# Antibody replacements against a phosphopantetheine-binding protein

The target is a phosphopantetheine-binding protein from Bacillota: MEEKIVRVIKENISRPVSLDKESSLAANGIDSIEFITIVIALEEEFDIKFGDMQLVYSNYKTLGQLLSTVQQVIEEKNN

The starting antibody Fv: VH: DVQLQESGPSLVKPSQTLSLTCSVTGDSITSDHWSWIRKFPGNRLEYMGYVHYNGNTVYNPSLKSRISITRDTSKNQYYLDLNSVTTEDTATYYCANDRRGYWGQGTLVTVSA VL: DIVLTQSPATLSVTPGNSVSLSCRASQSVNGNLHWYQQKSHESPRLLIKYTFWSASGIPSRFRGRGRGTRFRLSINSVETEDFGMYFCQQDYNDVYTFGGGTKLEIK

This is the structural model for those sequences.
């Protein structure tokens, strides 16, 4: 599951770099515009919907927090 | 490979200052944050505090009046000073970059008259 | 401070059986909940970061789940090397805290 989520993220950033869960989204090459593109791609890949608070770029201090949110949304769909 | 090694006294008398050194190799202490964590008898862990890569410190409020974490970037070392110790400060002390899973081997410090 | 309450305090298991360890936070920590293993005379070993994600070299029998205030660590088919202490830890706010631990022991 992590590998699939990471693959979708990497496919949707302009400057593919090694991703680091402990770094900010910006340091991983994800600005606020790319974030929205990534969310749309994740929603399509996993057939999920992010809630309003989960769509706020500034709510994610690290990539690890974003990955955890994606997994939580996937698990909520399967409940 | 990142390695951390604690050094300092194994025995400290009550009311004295406990002083420990963490020597770091394989990474710069200015590239991440670096922590002190202790394990008490009875297997309870306590996060004591950390020094941020920019030099700022964050301390556990329960220790804030007694703790100081400092660093020497030229030696790639960071330090723990814990003032006014009591026998309740007897613990195994670890230095760590816990966010990335790097830990020292730990050093037991006994506080006894 | 965010208090992490782990249960049970001790869990006895026969190797080959599966177990689940609980961690409950006094307030939401979002996904900032991490799991450590500590065996006797060893340093803590990072198992799971950010609720779900295995650290490097961690066997797939260790799995994390949870959200908000409720978190679990599962160990499928416990091996003899798995006995020891397990701690949850949060870094959601500035004051990082550990749970009280669960001792996993042979039945």

The site joins a target loop, Asp20 to Glu22, with a largely helical stretch from Asn59 to Glu76. Initially, VH Arg99, VH Arg100 and VL Lys49 form salt bridges with the loop, while VL Tyr50, Phe52 and Trp53 in CDR-L2 lie against the helix.

All structures and outcomes here come from computation, not from an assay. Numbering is sequential along each chain, and residues without a VH or VL tag belong to the target. Each candidate is compared with its parent, the best design so far.

## VH Tyr99 and VL Asp92

With tyrosine in place of VH Arg99 and aspartate in place of VL Tyr92, the binder is expected to bind much less tightly. No reliable pose emerges. Tyrosine cannot keep the arginine's salt bridge to Glu22, and aspartate, replacing a ring that grazes Lys61, may bring unwelcome charge to an acidic target.

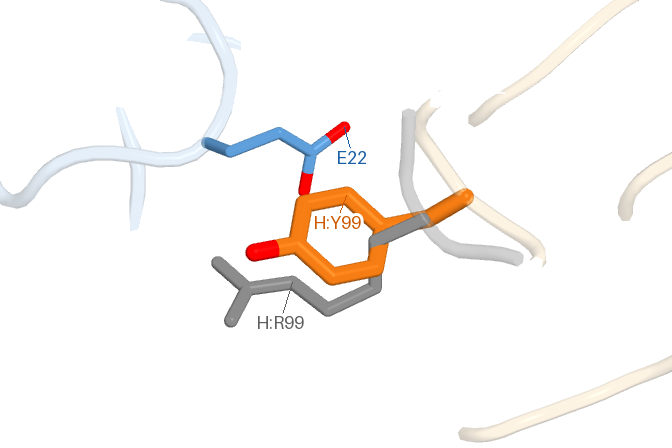
VH Tyr99 overlaid on the parent's pose near Glu22, with the old side chain gray, the new one orange and target residues blue. Each close-up shows one of several predicted models, with close polar atoms joined by dashes; the text counts only contacts that most of the models share.

## VL Thr50 and Tyr52

For the variant with threonine in place of VL Tyr50 and tyrosine in place of VL Phe52, binding probably deteriorates. Its pose is uncertain. Threonine is likely too short to span Glu22, Thr62, Gly64 and Gln65 as the ring does, though the hydroxyl added at VL 52 could also matter.

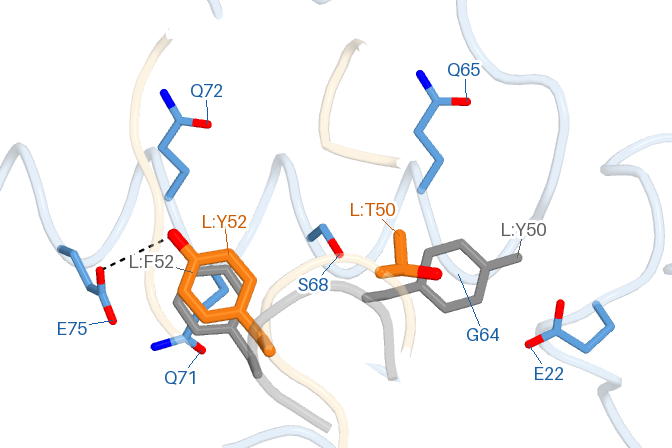
VL Thr50 and Tyr52 with Glu22, Gln65, Ser68 and Gln72.

## VH Lys99 and VL Tyr53

Per the model, lysine in place of VH Arg99 with tyrosine in place of VL Trp53 probably enhances recognition. The lysine still touches Glu22 but loses the salt bridge and backbone hydrogen bond. The tyrosine keeps tryptophan's packing on Glu2, Lys21 and Leu67, reaches Ser68, and hydrogen-bonds to Gln71 and the Leu67 backbone. The smaller ring may fit better. This candidate becomes the parent.

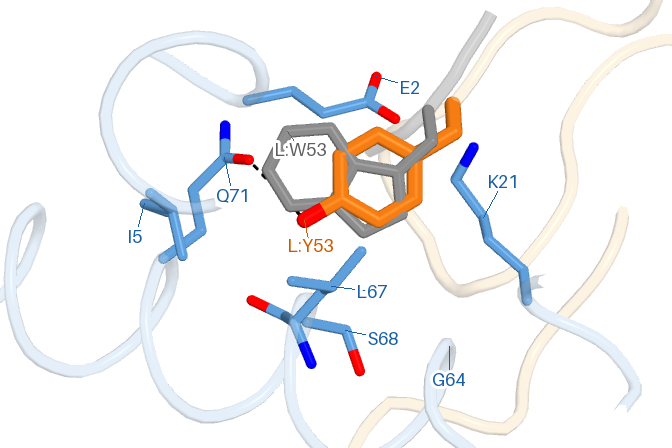
VL Tyr53 among Glu2, Lys21, Leu67, Ser68 and Gln71.

## VH Tyr100 and VL Trp53

Introducing tyrosine in place of VH Arg100 and tryptophan in place of VL Tyr53 is predicted to lower binding sharply. The complex cannot be placed with confidence. The starting design accommodates this tryptophan, so suspicion falls more on losing the arginine's salt bridge to Asp20.

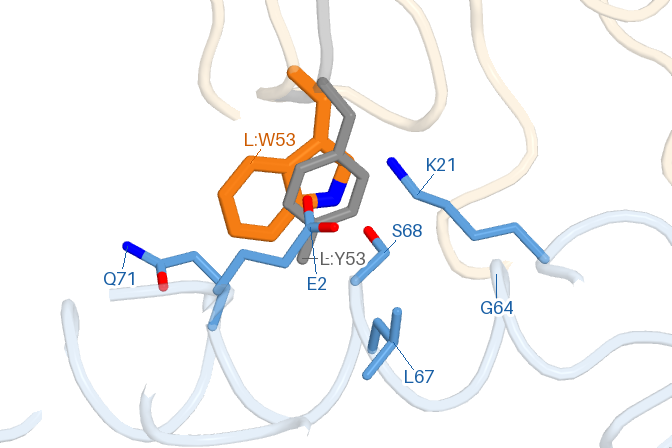
VL Trp53 with Glu2, Lys21, Leu67 and Gln71.

## VL Ile30 and Ser32

With isoleucine in place of VL Asn30 and serine in place of VL Asn32, the binder is expected to bind much more tightly. In CDR-L1, isoleucine packs on Tyr60 and Gln65, where asparagine only brushed Gln65 and Gln72. Serine turns a packing contact with Gln65 into a hydrogen bond. The VL Tyr92 backbone also bonds to Lys61, while VL Arg67 loses its salt bridge to Glu76. A nonpolar group beside a small polar one seems to suit this patch, and both are carried forward.

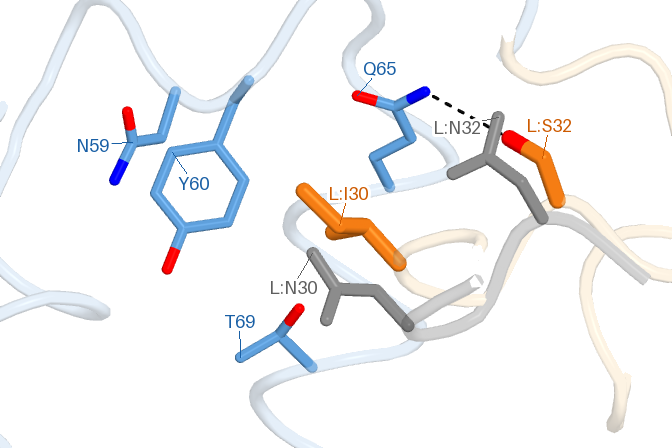
VL Ile30 and Ser32 beside Asn59, Tyr60 and Gln65.

## VH Tyr100 and VL Trp53 on the new parent

For the variant with tyrosine in place of VH Arg100 and tryptophan in place of VL Tyr53, binding probably deteriorates severely. VH Tyr100 makes no stable contact, and tryptophan gives up the hydrogen bonds to Leu67 and Gln71 and the packing on Ser68. New salt bridges from VH Lys99 to Asp20 and VL Arg67 to Glu76 apparently cannot compensate.

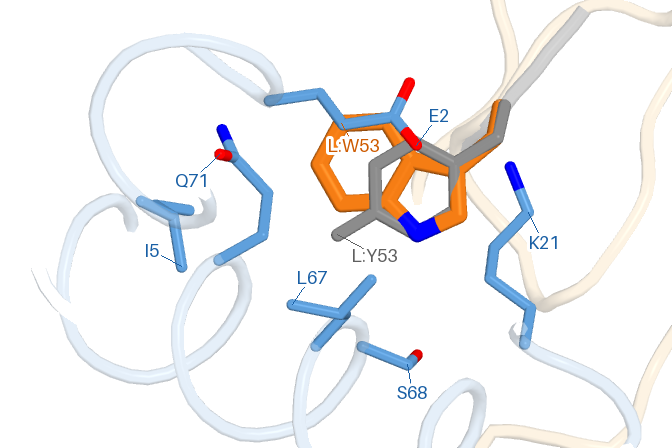
VL Trp53 among Glu2, Lys21, Leu67, Ser68 and Gln71.

## VL Asn92 and Pro96

Per the model, asparagine in place of VL Tyr92 with proline in place of VL Tyr96 probably enhances recognition. In CDR-L3, asparagine keeps the backbone bond to Lys61 and adds a hydrogen bond to Gln65, a natural pairing of amides. VL Ile30 now reaches Asn59, and VL Thr51 bonds to Ser68. Neither residue at VL 96 steadily touches the target, so any effect there is presumably indirect. This candidate becomes the parent.

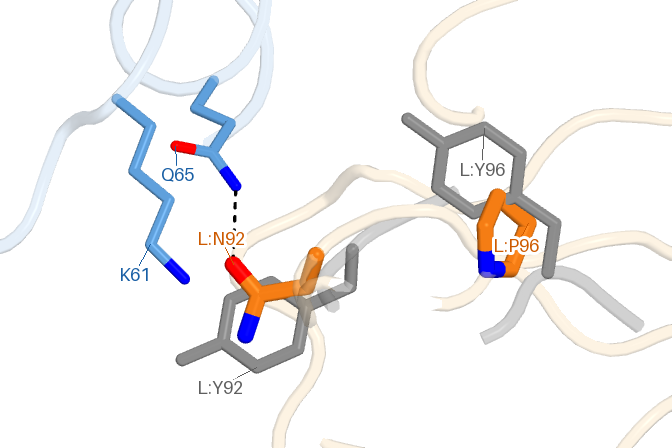
VL Asn92 and Pro96 with Lys61 and Gln65.

## VL Leu32 and Lys50

Introducing leucine in place of VL Ser32 and lysine in place of VL Tyr50 is predicted to lower binding greatly. No dependable pose results. Leucine has no hydroxyl for Gln65, and flexible lysine probably cannot reproduce the ring's broad packing between loop and helix.

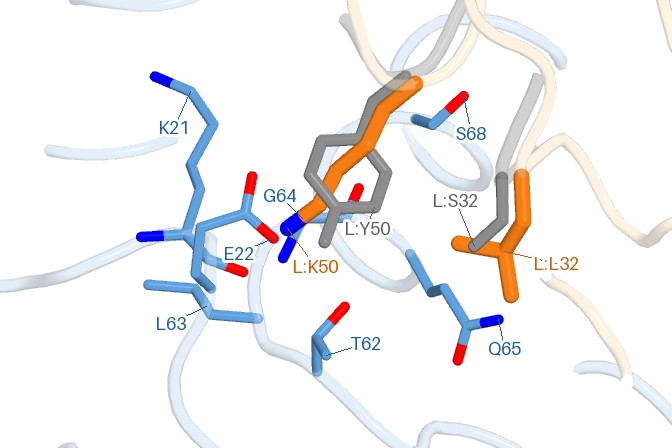
VL Leu32 and Lys50 overlaid on the parent's pose near Lys21, Glu22, Thr62 and Gln65.

## VH Gly100 and VL Ala31

With glycine in place of VH Arg100 and alanine in place of VL Gly31, the binder is expected to bind far less tightly. The pose is unresolved. Glycine removes the charge that pairs with Asp20, and alanine's methyl may crowd a spot close to Ser68.

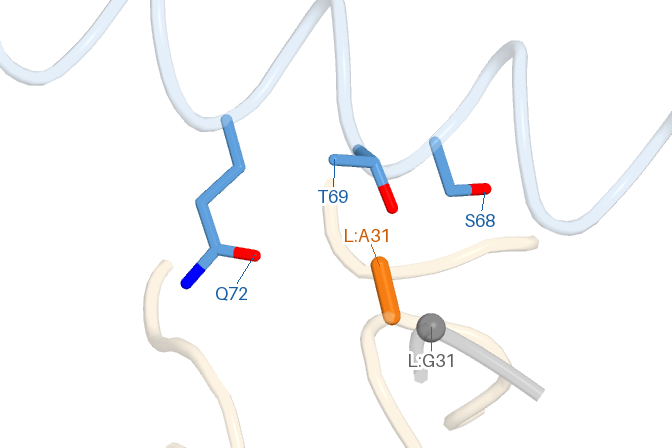
VL Ala31 near Ser68, Thr69 and Gln72.

## VL Phe29 and Thr32

For the variant with phenylalanine in place of VL Val29 and threonine in place of VL Ser32, binding probably deteriorates markedly. Phenylalanine loses valine's faint touch on Gln65, and threonine packs there without serine's hydrogen bond. VL Thr51 and Asn92 lose their hydrogen bonds too, suggesting that the added bulk disturbs neighboring loops.

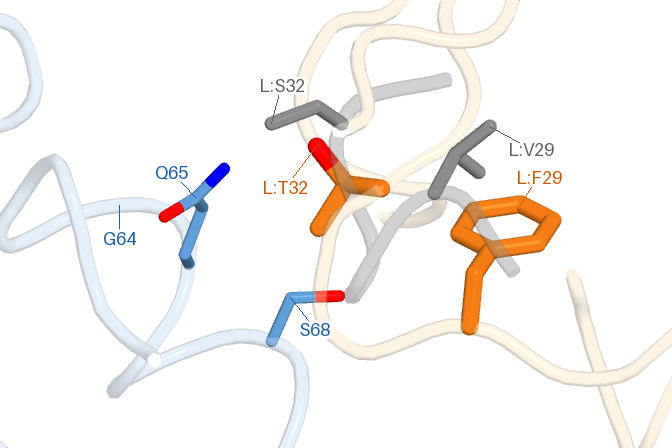
VL Phe29 and Thr32 with Gly64, Gln65 and Ser68.

## VL Asn52 and Thr92

Per the model, asparagine in place of VL Phe52 with threonine in place of VL Asn92 probably impairs recognition severely. No trustworthy pose is found. Asparagine likely cannot cover Ser68, Gln71, Gln72 and Glu75 as the phenyl ring does, and threonine may fall short of Gln65.

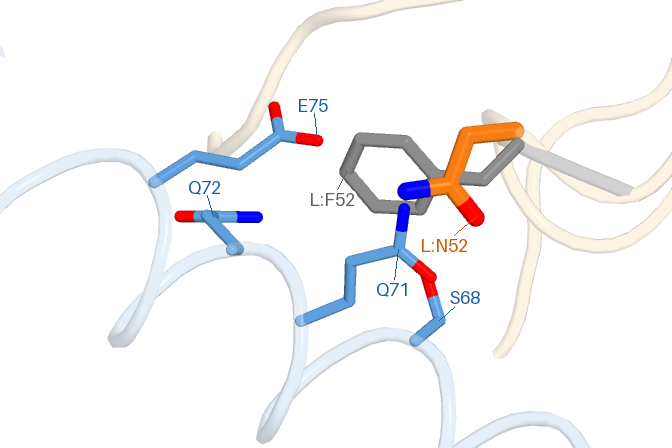
VL Asn52 overlaid on the parent's pose near Ser68, Gln71, Gln72 and Glu75.

## VH Trp100 and VL Ser51

Introducing tryptophan in place of VH Arg100 and serine in place of VL Thr51 is predicted to lower binding steeply. Tryptophan still packs on Glu22 but cannot form the Asp20 salt bridge, and serine merely grazes Ser68, threonine's hydrogen-bond partner. Bulk appears to be no substitute for charge at VH 100.

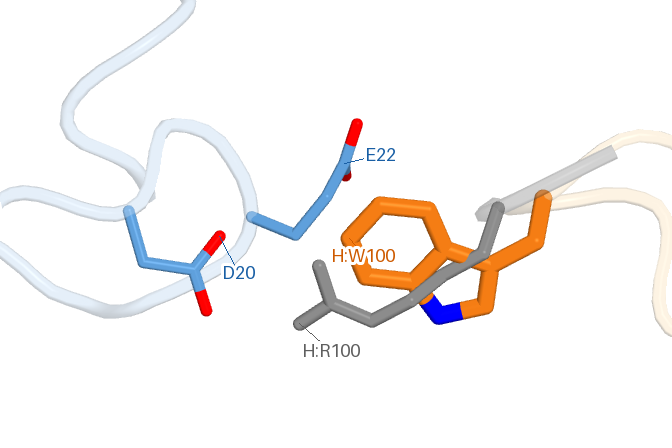
VH Trp100 beside Asp20 and Glu22.

## VH Gly99 and VL Phe53

With glycine in place of VH Lys99 and phenylalanine in place of VL Tyr53, the binder is expected to bind about as tightly. Glycine hardly contacts Glu22. Phenylalanine loses tyrosine's hydrogen bonds and Lys21 contact but still packs on Glu2, Leu67, Ser68 and Gln71. The ring therefore seems to matter more than its hydroxyl, and the VH 99 side chain looks dispensable. The parent stays.

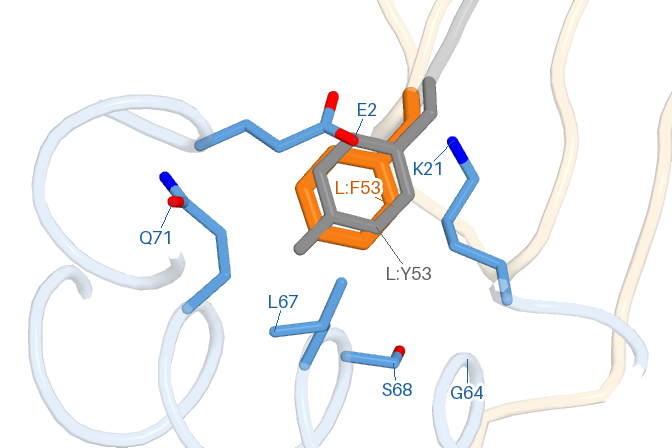
VL Phe53 among Glu2, Leu67, Ser68 and Gln71.

## VL Thr30 and His53

For the variant with threonine in place of VL Ile30 and histidine in place of VL Tyr53, binding probably deteriorates. Threonine keeps Tyr60 and Gln65 but misses Asn59. Histidine hydrogen-bonds to Glu2 and withdraws from Lys21, Leu67, Ser68 and Gln71. Both are smaller and more polar, so lost packing is a plausible cause.

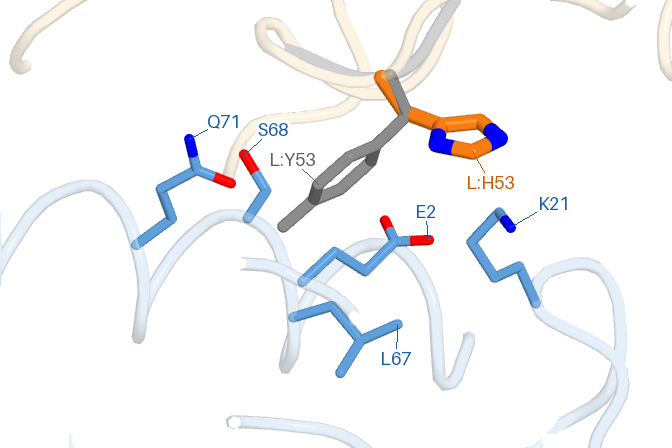
VL His53 with Glu2, Lys21, Leu67 and Gln71.

## VL Ile29 and Phe50

Per the model, isoleucine in place of VL Val29 with phenylalanine in place of VL Tyr50 probably leaves recognition intact. Isoleucine, like valine, only skims Gln65. Phenylalanine drops the hydrogen bonds to Lys21, Glu22 and Thr62 yet preserves the packing and the backbone bond to Ser68, again suggesting that the ring does the work. The parent stays.

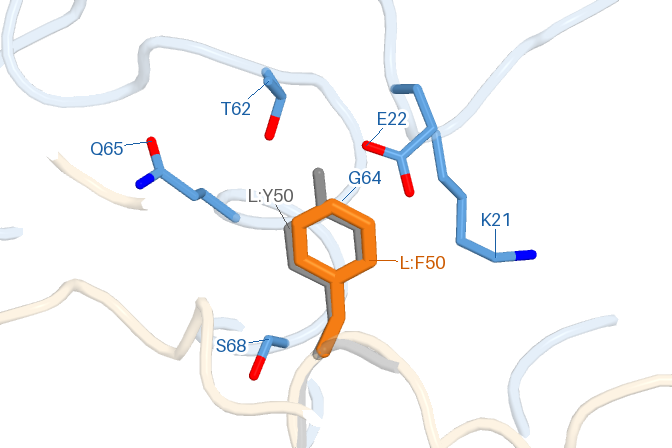
VL Phe50 among Lys21, Glu22, Thr62, Gly64 and Gln65.

## VL Asp32 and Gly51

Introducing aspartate in place of VL Ser32 and glycine in place of VL Thr51 is predicted to lower binding drastically. The model settles on no clear pose. Aspartate may bury a charge where serine bonds to Gln65, and glycine removes the hydroxyl that engages Ser68.

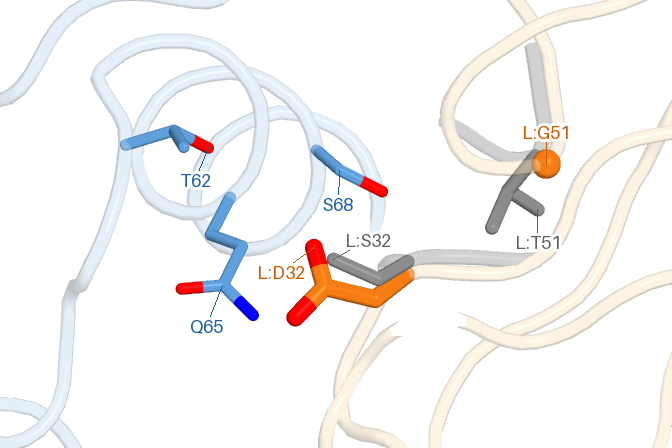
VL Asp32 and Gly51 overlaid on the parent's pose near Thr62, Gln65 and Ser68.

## The resulting design

The best design carries VH Lys99 and VL Ile30, Ser32, Tyr53, Asn92 and Pro96. It has a confidently modelled interface and is predicted to bind far better than the start.

Its sequence: VH: DVQLQESGPSLVKPSQTLSLTCSVTGDSITSDHWSWIRKFPGNRLEYMGYVHYNGNTVYNPSLKSRISITRDTSKNQYYLDLNSVTTEDTATYYCANDKRGYWGQGTLVTVSA VL: DIVLTQSPATLSVTPGNSVSLSCRASQSVIGSLHWYQQKSHESPRLLIKYTFYSASGIPSRFRGRGRGTRFRLSINSVETEDFGMYFCQQDNNDVPTFGGGTKLEIK

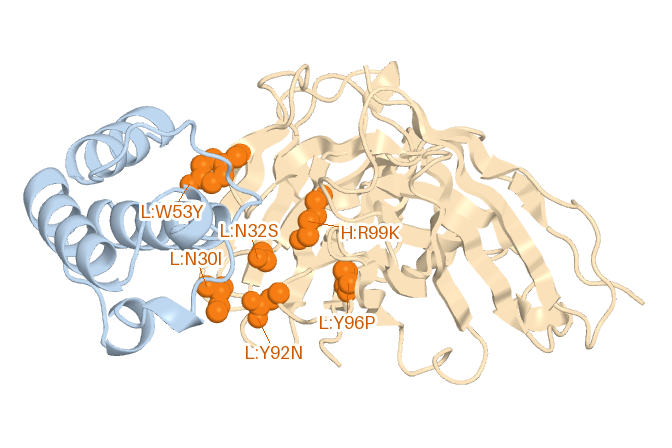
The final complex, target pale blue and binder pale orange, with side chains that differ from the start as orange spheres.

## What the target wants

Because the replacements come in pairs, each positional preference is an inference. The predictions favor aromatic rings in CDR-L2: tyrosine or phenylalanine at VL 50 and 53, and phenylalanine at VL 52. Around Gln65 they favor nonpolar isoleucine at VL 30, with serine at VL 32 and asparagine at VL 92 for hydrogen bonding. VL Thr51 suits Ser68, and VH Arg100 supplies positive charge for Asp20, while VH 99 appears more forgiving.

The predictions argue against neutralizing VH 100, removing the rings at VL 50 or 52, placing histidine or tryptophan at VL 53, and adding bulk or negative charge at VL 32.